User: The target is thioredoxin from an unclassified archaeon: MADVNDDNFKEEVTEKSEEMPVLVDFWAPWCPPCLMLAPVLEEAVEEFKNKLLLIKANTNECRITSNEYKVSAIPNVKLFKNGKVISEFLGFKTKEQIIKWLKEKL

The starting antibody Fv, numbered sequentially along each chain, is: VH: EVQLVESGGGLVQPGGSLRLSCAASGFTADYSFDHWVRQAPGKGLEWVASIIPDFGPTSYADSVKGRFTISADTSKNTAYLQMNSLRAEDTAVYYCARDELDTLTMSFDGPGVYLEYWGQGTLVTVSS VL: DIQMTQSPSSLSASVGDRVTITCRASQSVDTPVAWYQQKPGKAPKLLIYSYSKLYSGVPSRFSGSRSGTDFTLTISSLQPEDFATYYCQQMAGGLITFGQGTKVEIK

Predicted structure:
Amino acid sequence: MADVNDDNFKEEVTEKSEEMPVLVDFWAPWCPPCLMLAPVLEEAVEEFKNKLLLIKANTNECRITSNEYKVSAIPNVKLFKNGKVISEFLGFKTKEQIIKWLKEKL
Amino acid sequence: EVQLVESGGGLVQPGGSLRLSCAASGFTADYSFDHWVRQAPGKGLEWVASIIPDFGPTSYADSVKGRFTISADTSKNTAYLQMNSLRAEDTAVYYCARDELDTLTMSFDGPGVYLEYWGQGTLVTVSS
Amino acid sequence: DIQMTQSPSSLSASVGDRVTITCRASQSVDTPVAWYQQKPGKAPKLLIYSYSKLYSGVPSRFSGSRSGTDFTLTISSLQPEDFATYYCQQMAGGLITFGQGTKVEIK
């Protein structure tokens, strides 16, 4: 699982989302709900093998990007498709909620 | 009116086991981030382990990893520290501490993890 | 692994003195820092969170600040009840790290 920063976000997220949807987890290491979500999100994404790429954006390393995409609270999970955010959620979600959400948006 | 009360400390031989309990009362937040912090006689604070109850993410200091297990029973509002293979250097006062989580989000410039509430401590002595 | 190094490890001061304690993180991680006060035989008490925010009920003579990886606790006019040991604390990657402590003693 690759982490991105302000220098490579365009290449690793925006540009890759032209080929395959990219799910971005905006998080921070000091954020307990973010730590709760990470393994649940990984499990949910496994149901979408080869159809979805999961990328982590540590807000401490992605300050410019986080500001650009108006991340004001975390965890904030954004779904990118064709260079644009097409859906997102804020806060912890269960595996079942995440899978349902992804099925509706993909 | 919030309170954390540790129990289960005592004298134990090297290689032995103890189970510490941290009973919580008066807390109103839906979620918590619970911690154990120890202090050897005359020494500073050392973080030991943390848990988010019901969800299960745990973390451990390297000095106790593999020997100690943190757990929680939310129906009893109690966190536990199972300490196995105890060593003389584990001798310390063990505090439980709690950070309340009212929501499952934190602001971008959030306050971080800070140990807002502390119990009184329970002494564990590991000695022949 | 983040280490927090406090300086000084101890200091002697008189009532009314301005006291400054510094905590340095071993890595440049933009992660909030908290400060605690501990008196002998007692549990620590939270003083400062998020670098500089006073916890409820903490006197205004306590202040916190940050410059890069250096974090400072200042007591503007030391009072008799302020003789204690002080700790900084940070969390990153699920690991909590305390500084080794600074003991503030009466001169």

Reply: All structures and effects on binding here are a prediction model's estimates, not measurements.

User: How does light G94L look for binding?

Reply: Unremarkable, with predicted binding about unchanged. In CDR-L3, glycine only grazes target L35, while leucine packs against it. The added contact brings no evident benefit, so the starting design remains the current lead.

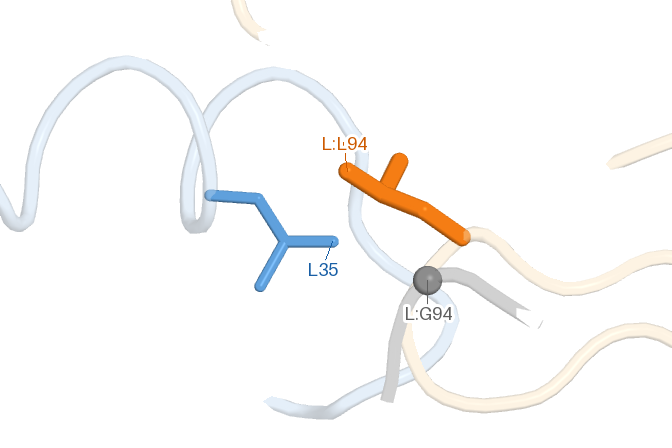
Light G94L beside target L35, with the old side chain gray, the new one orange and target residues blue. The close-ups each come from a single predicted structure, whose polar contacts are dashed; the text counts only contacts that most of the models share.

User: Does heavy G112Y hurt or help binding?

Reply: It is predicted to hurt. This CDR-H3 glycine lightly touches target W30, and with tyrosine the binder cannot be placed reliably. The loop may need glycine's small size or flexibility, and the glycine stays.

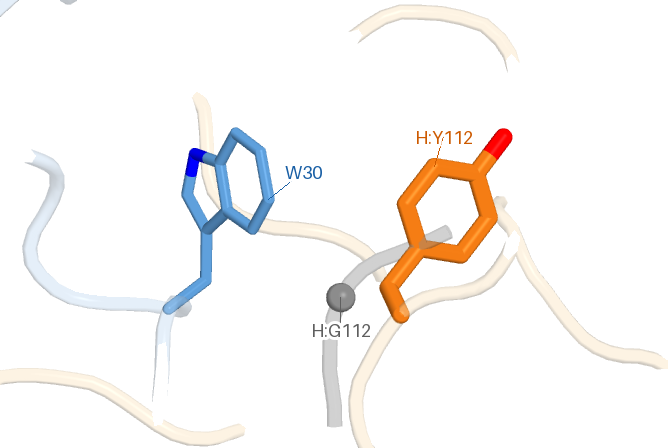
Heavy G112Y beside target W30.

User: Might the heavy F33A variant bind more poorly, or more tightly?

Reply: Far poorer binding is expected. The CDR-H1 phenylalanine rests on target P32, whereas the alanine variant has no dependable binding pose. A methyl group is probably too small to cover that proline, so the current lead stands.

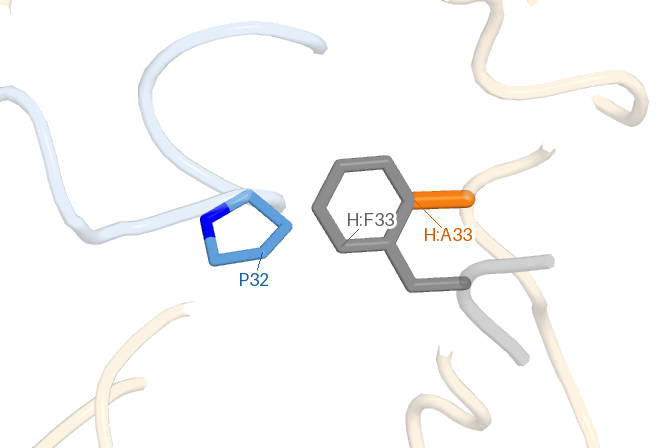
Heavy F33A beside target P32.

User: What would you anticipate from heavy T105F?

Reply: An improvement in predicted binding. Threonine in CDR-H3 packs against target L90, while phenylalanine reaches both A73 and L90, plausibly covering this nonpolar patch better. Light G93 also gains a backbone hydrogen bond with target P29. This variant becomes the current lead.

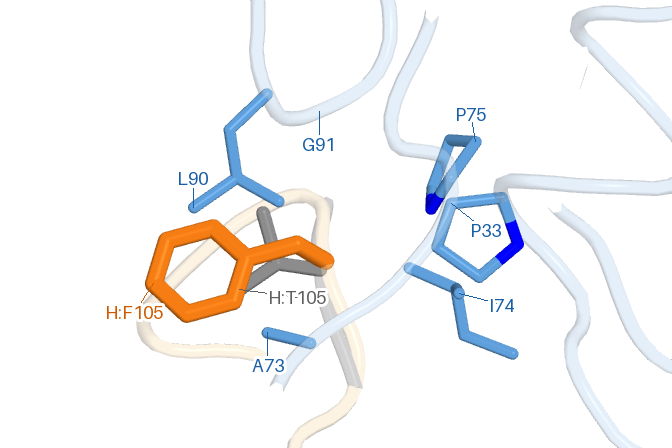
Heavy T105F among target residues including A73 and L90.

User: How does heavy F55E + light P32V look?

Reply: Neutral, with modelled binding about the same. Glutamate in CDR-H2 gives up phenylalanine's packing against target M36 and F92. Light position 32, in CDR-L1, has no steady contact either way, and light T31 loses target W30. The contacts do not explain why these losses cost so little. Neither substitution is kept.

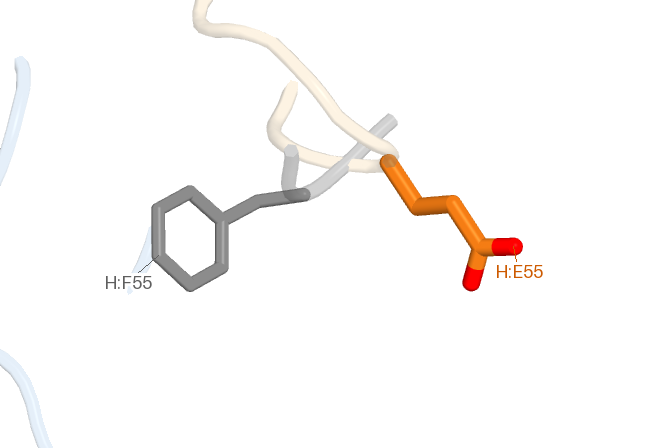
Heavy F55E, with the old binder laid onto the new pose and no target residue near enough to draw.

User: Say whether light M91Y + G93N hurts or helps.

Reply: It helps predicted binding. In CDR-L3, light M91 contacts only target P32, while tyrosine spans W30, P32 and L35. Light N93 keeps glycine's backbone hydrogen bond to target P29. Heavy M106 gains target P32, although heavy F108 loses target W30, V71 and I74. The broad tyrosine ring may be responsible, but its effect is not isolated. Both substitutions join the current lead.

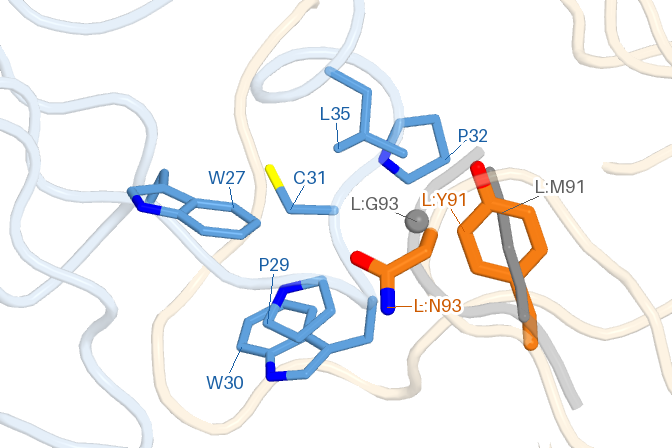
Light M91Y + G93N with target residues including P29, W30, P32 and L35.

User: Might heavy F105L + light Y91K weaken binding, or strengthen it?

Reply: Much weaker binding is expected. Heavy L105 keeps target A73 and L90 and adds I74 and G91, and heavy F108 regains target W30. Light K91, however, only brushes target W30 and P32 and loses L35. A charged side chain probably suits that nonpolar surface badly, though either substitution could contribute. Both are dropped.

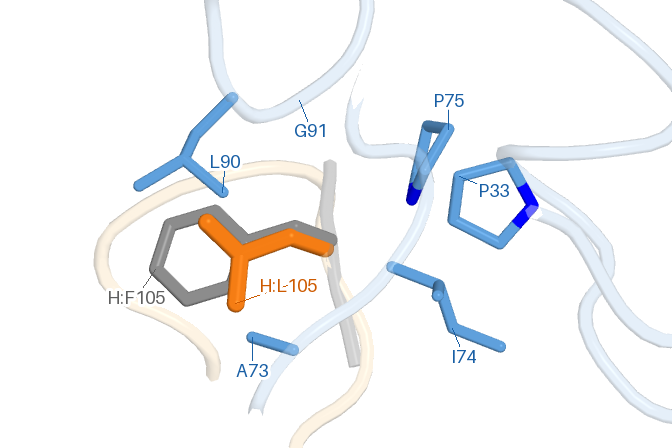
Heavy F105L among target residues including A73, I74, L90 and G91.

User: What outcome would you expect from light D30G?

Reply: A gain in computed binding. The CDR-L1 aspartate makes a salt bridge with target R63 and a backbone hydrogen bond to target N60. Glycine loses both and merely skims target W30, while heavy F108 regains target V71. These contacts do not readily explain the gain, but the salt bridge appears dispensable. The current lead takes the glycine.

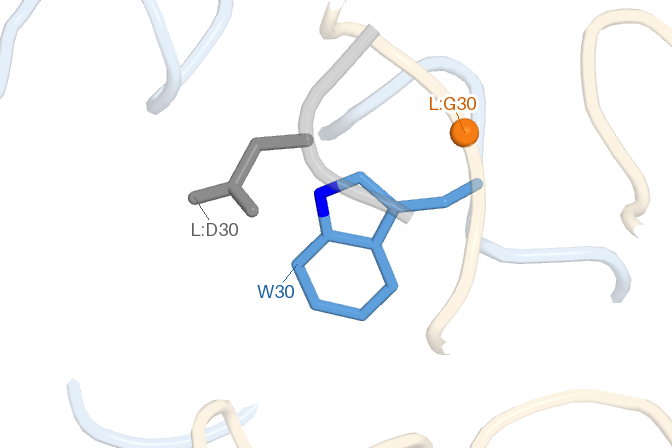
Light D30G near target W30, with the old binder laid onto the new pose.

User: How does heavy L104I look for binding?

Reply: Poor; predicted binding deteriorates sharply. In CDR-H3, both residues pack against target F92 and form a backbone hydrogen bond with it, so the contacts offer no explanation. Isoleucine branches closer to the backbone and may fit less comfortably. Leucine stays.

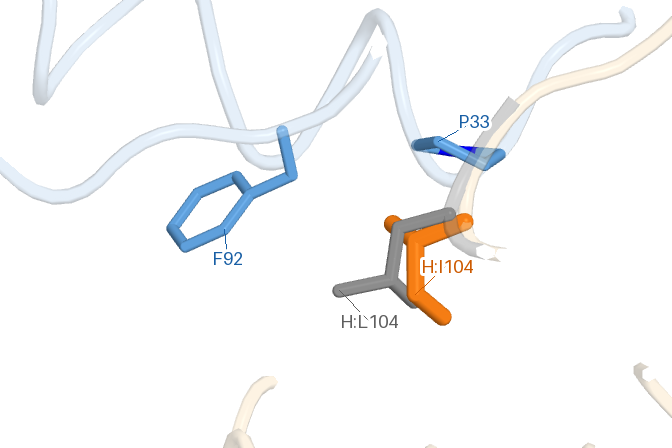
Heavy L104I beside target P33 and F92.

User: Does heavy D99Y + F105Y hurt or help?

Reply: Neither, by prediction. In CDR-H3, heavy position 99 has no steady target contact before or after, and heavy Y105 covers target A73 and L90 as phenylalanine does. Heavy Y31 gains target M36 as heavy P57 loses it, heavy I52 and L101 gain target P32, and light N93 loses its bond to target P29. These shifts may cancel, and the current lead is unchanged.

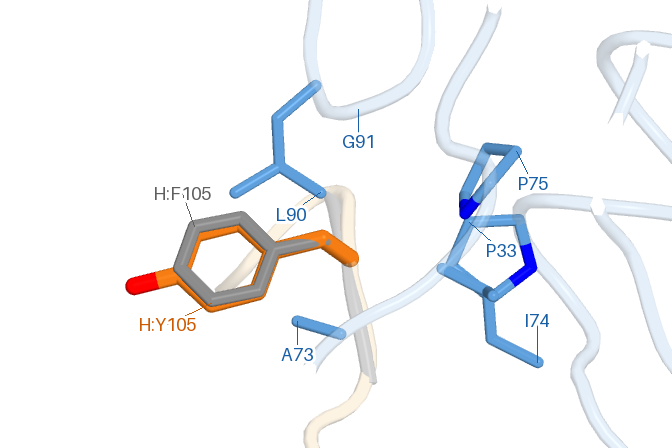
Heavy F105Y among target residues including A73 and L90.

User: Should the heavy I52Y variant bind better or more poorly?

Reply: It is expected to bind far more poorly. Both side chains at this CDR-H2 position lie against target M36, so the contacts leave the drop unexplained. The ring may be too bulky for the space. Isoleucine is retained.

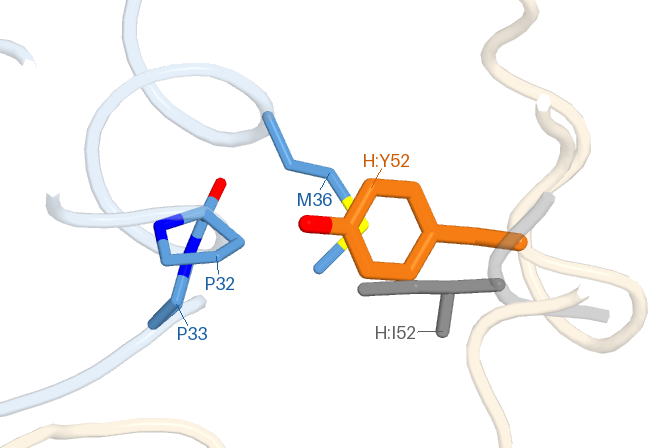
Heavy I52Y beside target P32, P33 and M36.

User: What would you anticipate from heavy F105L alone?

Reply: A decline in predicted binding. Leucine keeps target A73 and L90 and adds I74, but a flat aromatic face seems to suit this patch better. The decline is smaller than with light Y91K included, suggesting that the lysine does harm of its own. The current lead stands.

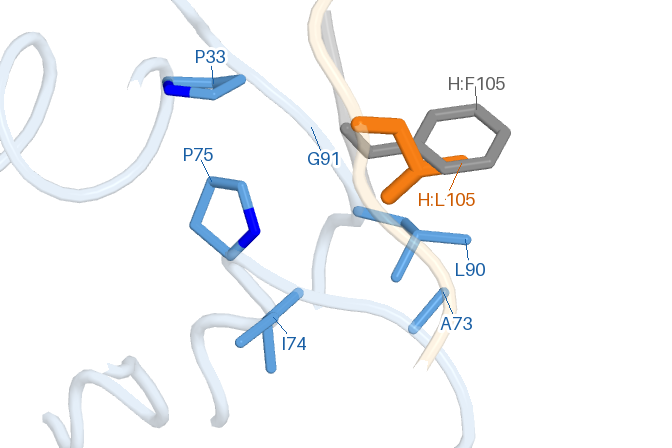
Heavy F105L among target residues including A73, I74 and L90.

User: How does light A92M + N93T look?

Reply: Unfavorable; modelled binding weakens. In CDR-L3, methionine packs against target P29, which alanine hardly reaches, and threonine preserves asparagine's backbone hydrogen bond to it. The contacts reveal neither the cause nor the substitution responsible. Neither is carried forward.

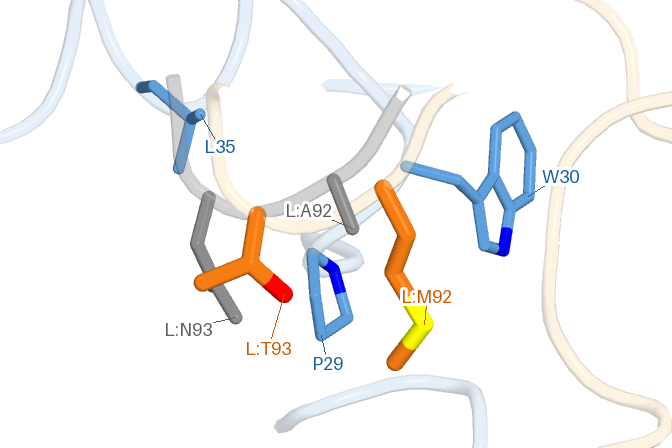
Light A92M + N93T beside target P29, W30 and L35.

User: Say whether heavy F105W hurts or helps.

Reply: It is predicted to help. Tryptophan lies against the same target residues as phenylalanine, A73 and L90, and its larger ring system presumably covers them more fully. This variant becomes the current lead.

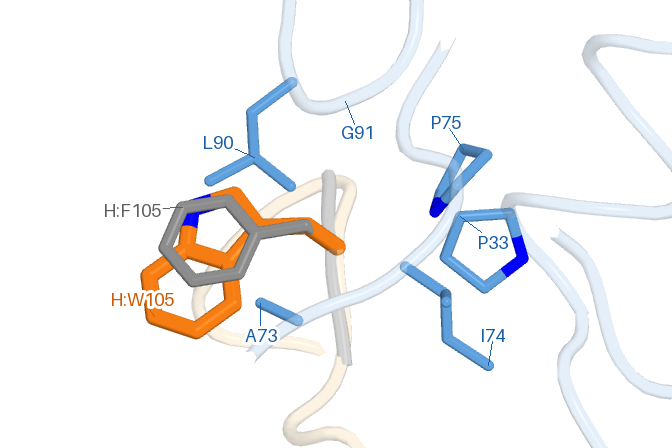
Heavy F105W among target residues including A73 and L90.

User: Might heavy L104F bind more weakly, or more strongly?

Reply: Far weaker binding is expected. Phenylalanine keeps the packing and backbone hydrogen bond with target F92 but loses leucine's contact with target M36. Light Y91 loses target L35, light T31 replaces light P32 against target W30, and heavy F108 trades target S66 for W30 and I74. Together with the isoleucine result, this suggests that leucine's particular shape matters, and it stays.

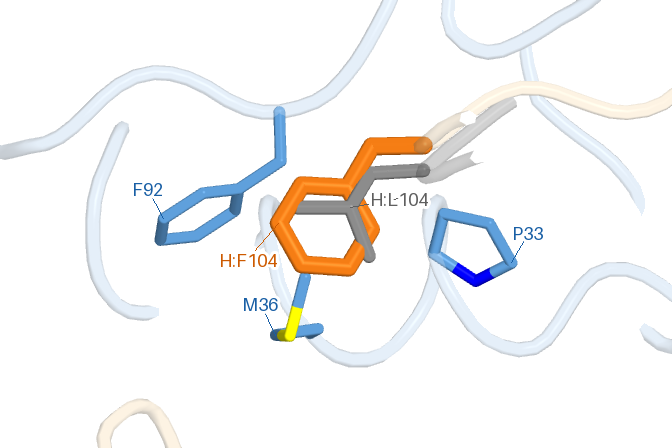
Heavy L104F beside target P33, M36 and F92.

User: What would you expect from heavy S107V + V113M?

Reply: A steep decline in predicted binding. In CDR-H3, serine and valine at heavy 107 both just graze target W30, S72 and A73, and valine loses a faint touch on I74. Heavy M113 scarcely meets target P32, where heavy V113 packs. Light Y91 again loses target L35, and heavy F108 makes the same trade. Looser coverage of the proline may matter, but the two effects cannot be separated. Both substitutions are dropped.

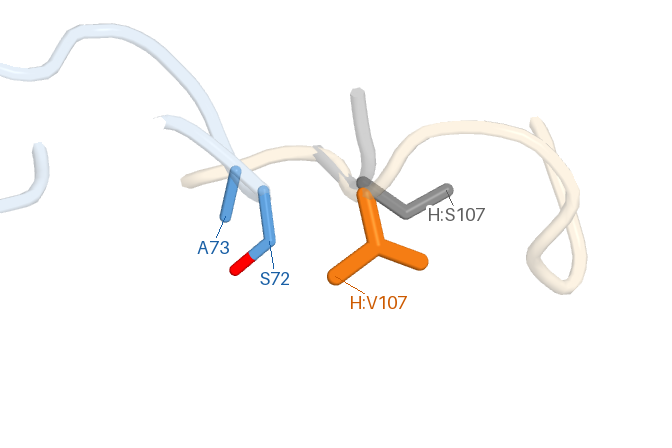
Heavy S107V beside target S72 and A73.

User: How does heavy F33L + F108L look for binding?

Reply: Promising: predicted binding improves. Heavy L33 maintains the packing against target P32. In CDR-H3, heavy L108 keeps target T59 and S72, including the backbone hydrogen bond to S72, and exchanges R63, S66 and V71 for I74. Neither position seems to need a ring, although neither substitution can be credited alone. Both enter the current lead.

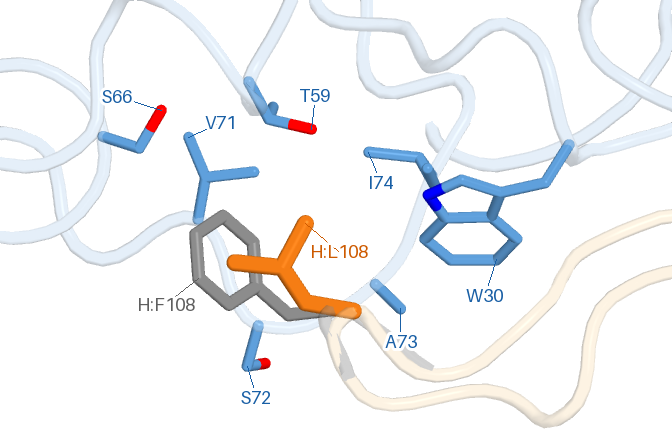
Heavy F108L among target residues including T59, S66, V71, S72 and I74.

User: Which design is best overall?

Reply: It carries heavy F33L + T105W + F108L and light D30G + M91Y + G93N. It is predicted to bind far better than the start, with a confidently modelled interface.

Its sequence is: VH: EVQLVESGGGLVQPGGSLRLSCAASGFTADYSLDHWVRQAPGKGLEWVASIIPDFGPTSYADSVKGRFTISADTSKNTAYLQMNSLRAEDTAVYYCARDELDTLWMSLDGPGVYLEYWGQGTLVTVSS VL: DIQMTQSPSSLSASVGDRVTITCRASQSVGTPVAWYQQKPGKAPKLLIYSYSKLYSGVPSRFSGSRSGTDFTLTISSLQPEDFATYYCQQYANGLITFGQGTKVEIK

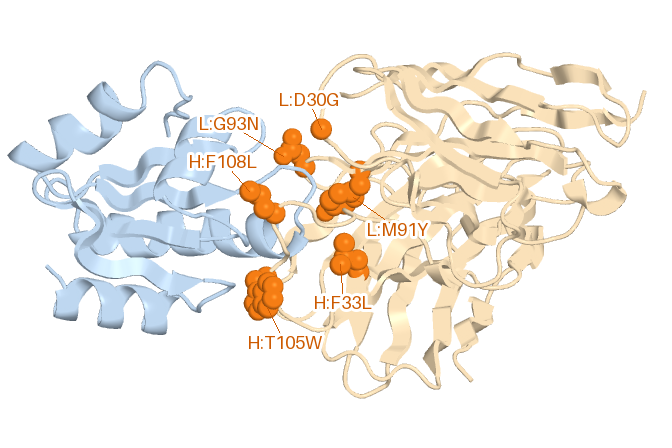
The final complex, with the target pale blue, the binder pale orange and side chains that differ from the start as orange spheres.

User: What does this target want from a binder?

Reply: The predictions favor well-fitted nonpolar packing around backbone hydrogen bonds. CDR-H3 carries much of the interface: heavy L104, M106 and L108 pair with the backbones of target F92, I74 and S72, respectively, and heavy M106 also covers target W30, C31 and P33. Light N93 adds a backbone bond to target P29.

Among side chains, they favor a large aromatic at heavy 105, preferably tryptophan, over target A73 and L90, and leucine at heavy 104 against target M36 and F92. Heavy I52 also suits target M36. In the best design, heavy L33, heavy V113 and light Y91 surround target P32, with the tyrosine extending to target W30 and L35. Glycine is preferred to aspartate at light 30 and to tyrosine at heavy 112.

They argue against alanine at heavy 33, tyrosine at heavy 52, isoleucine or phenylalanine at heavy 104, and probably lysine at light 91, as well as the pairs heavy S107V + V113M and light A92M + N93T. Fit appears to matter more than added bulk or extra contacts.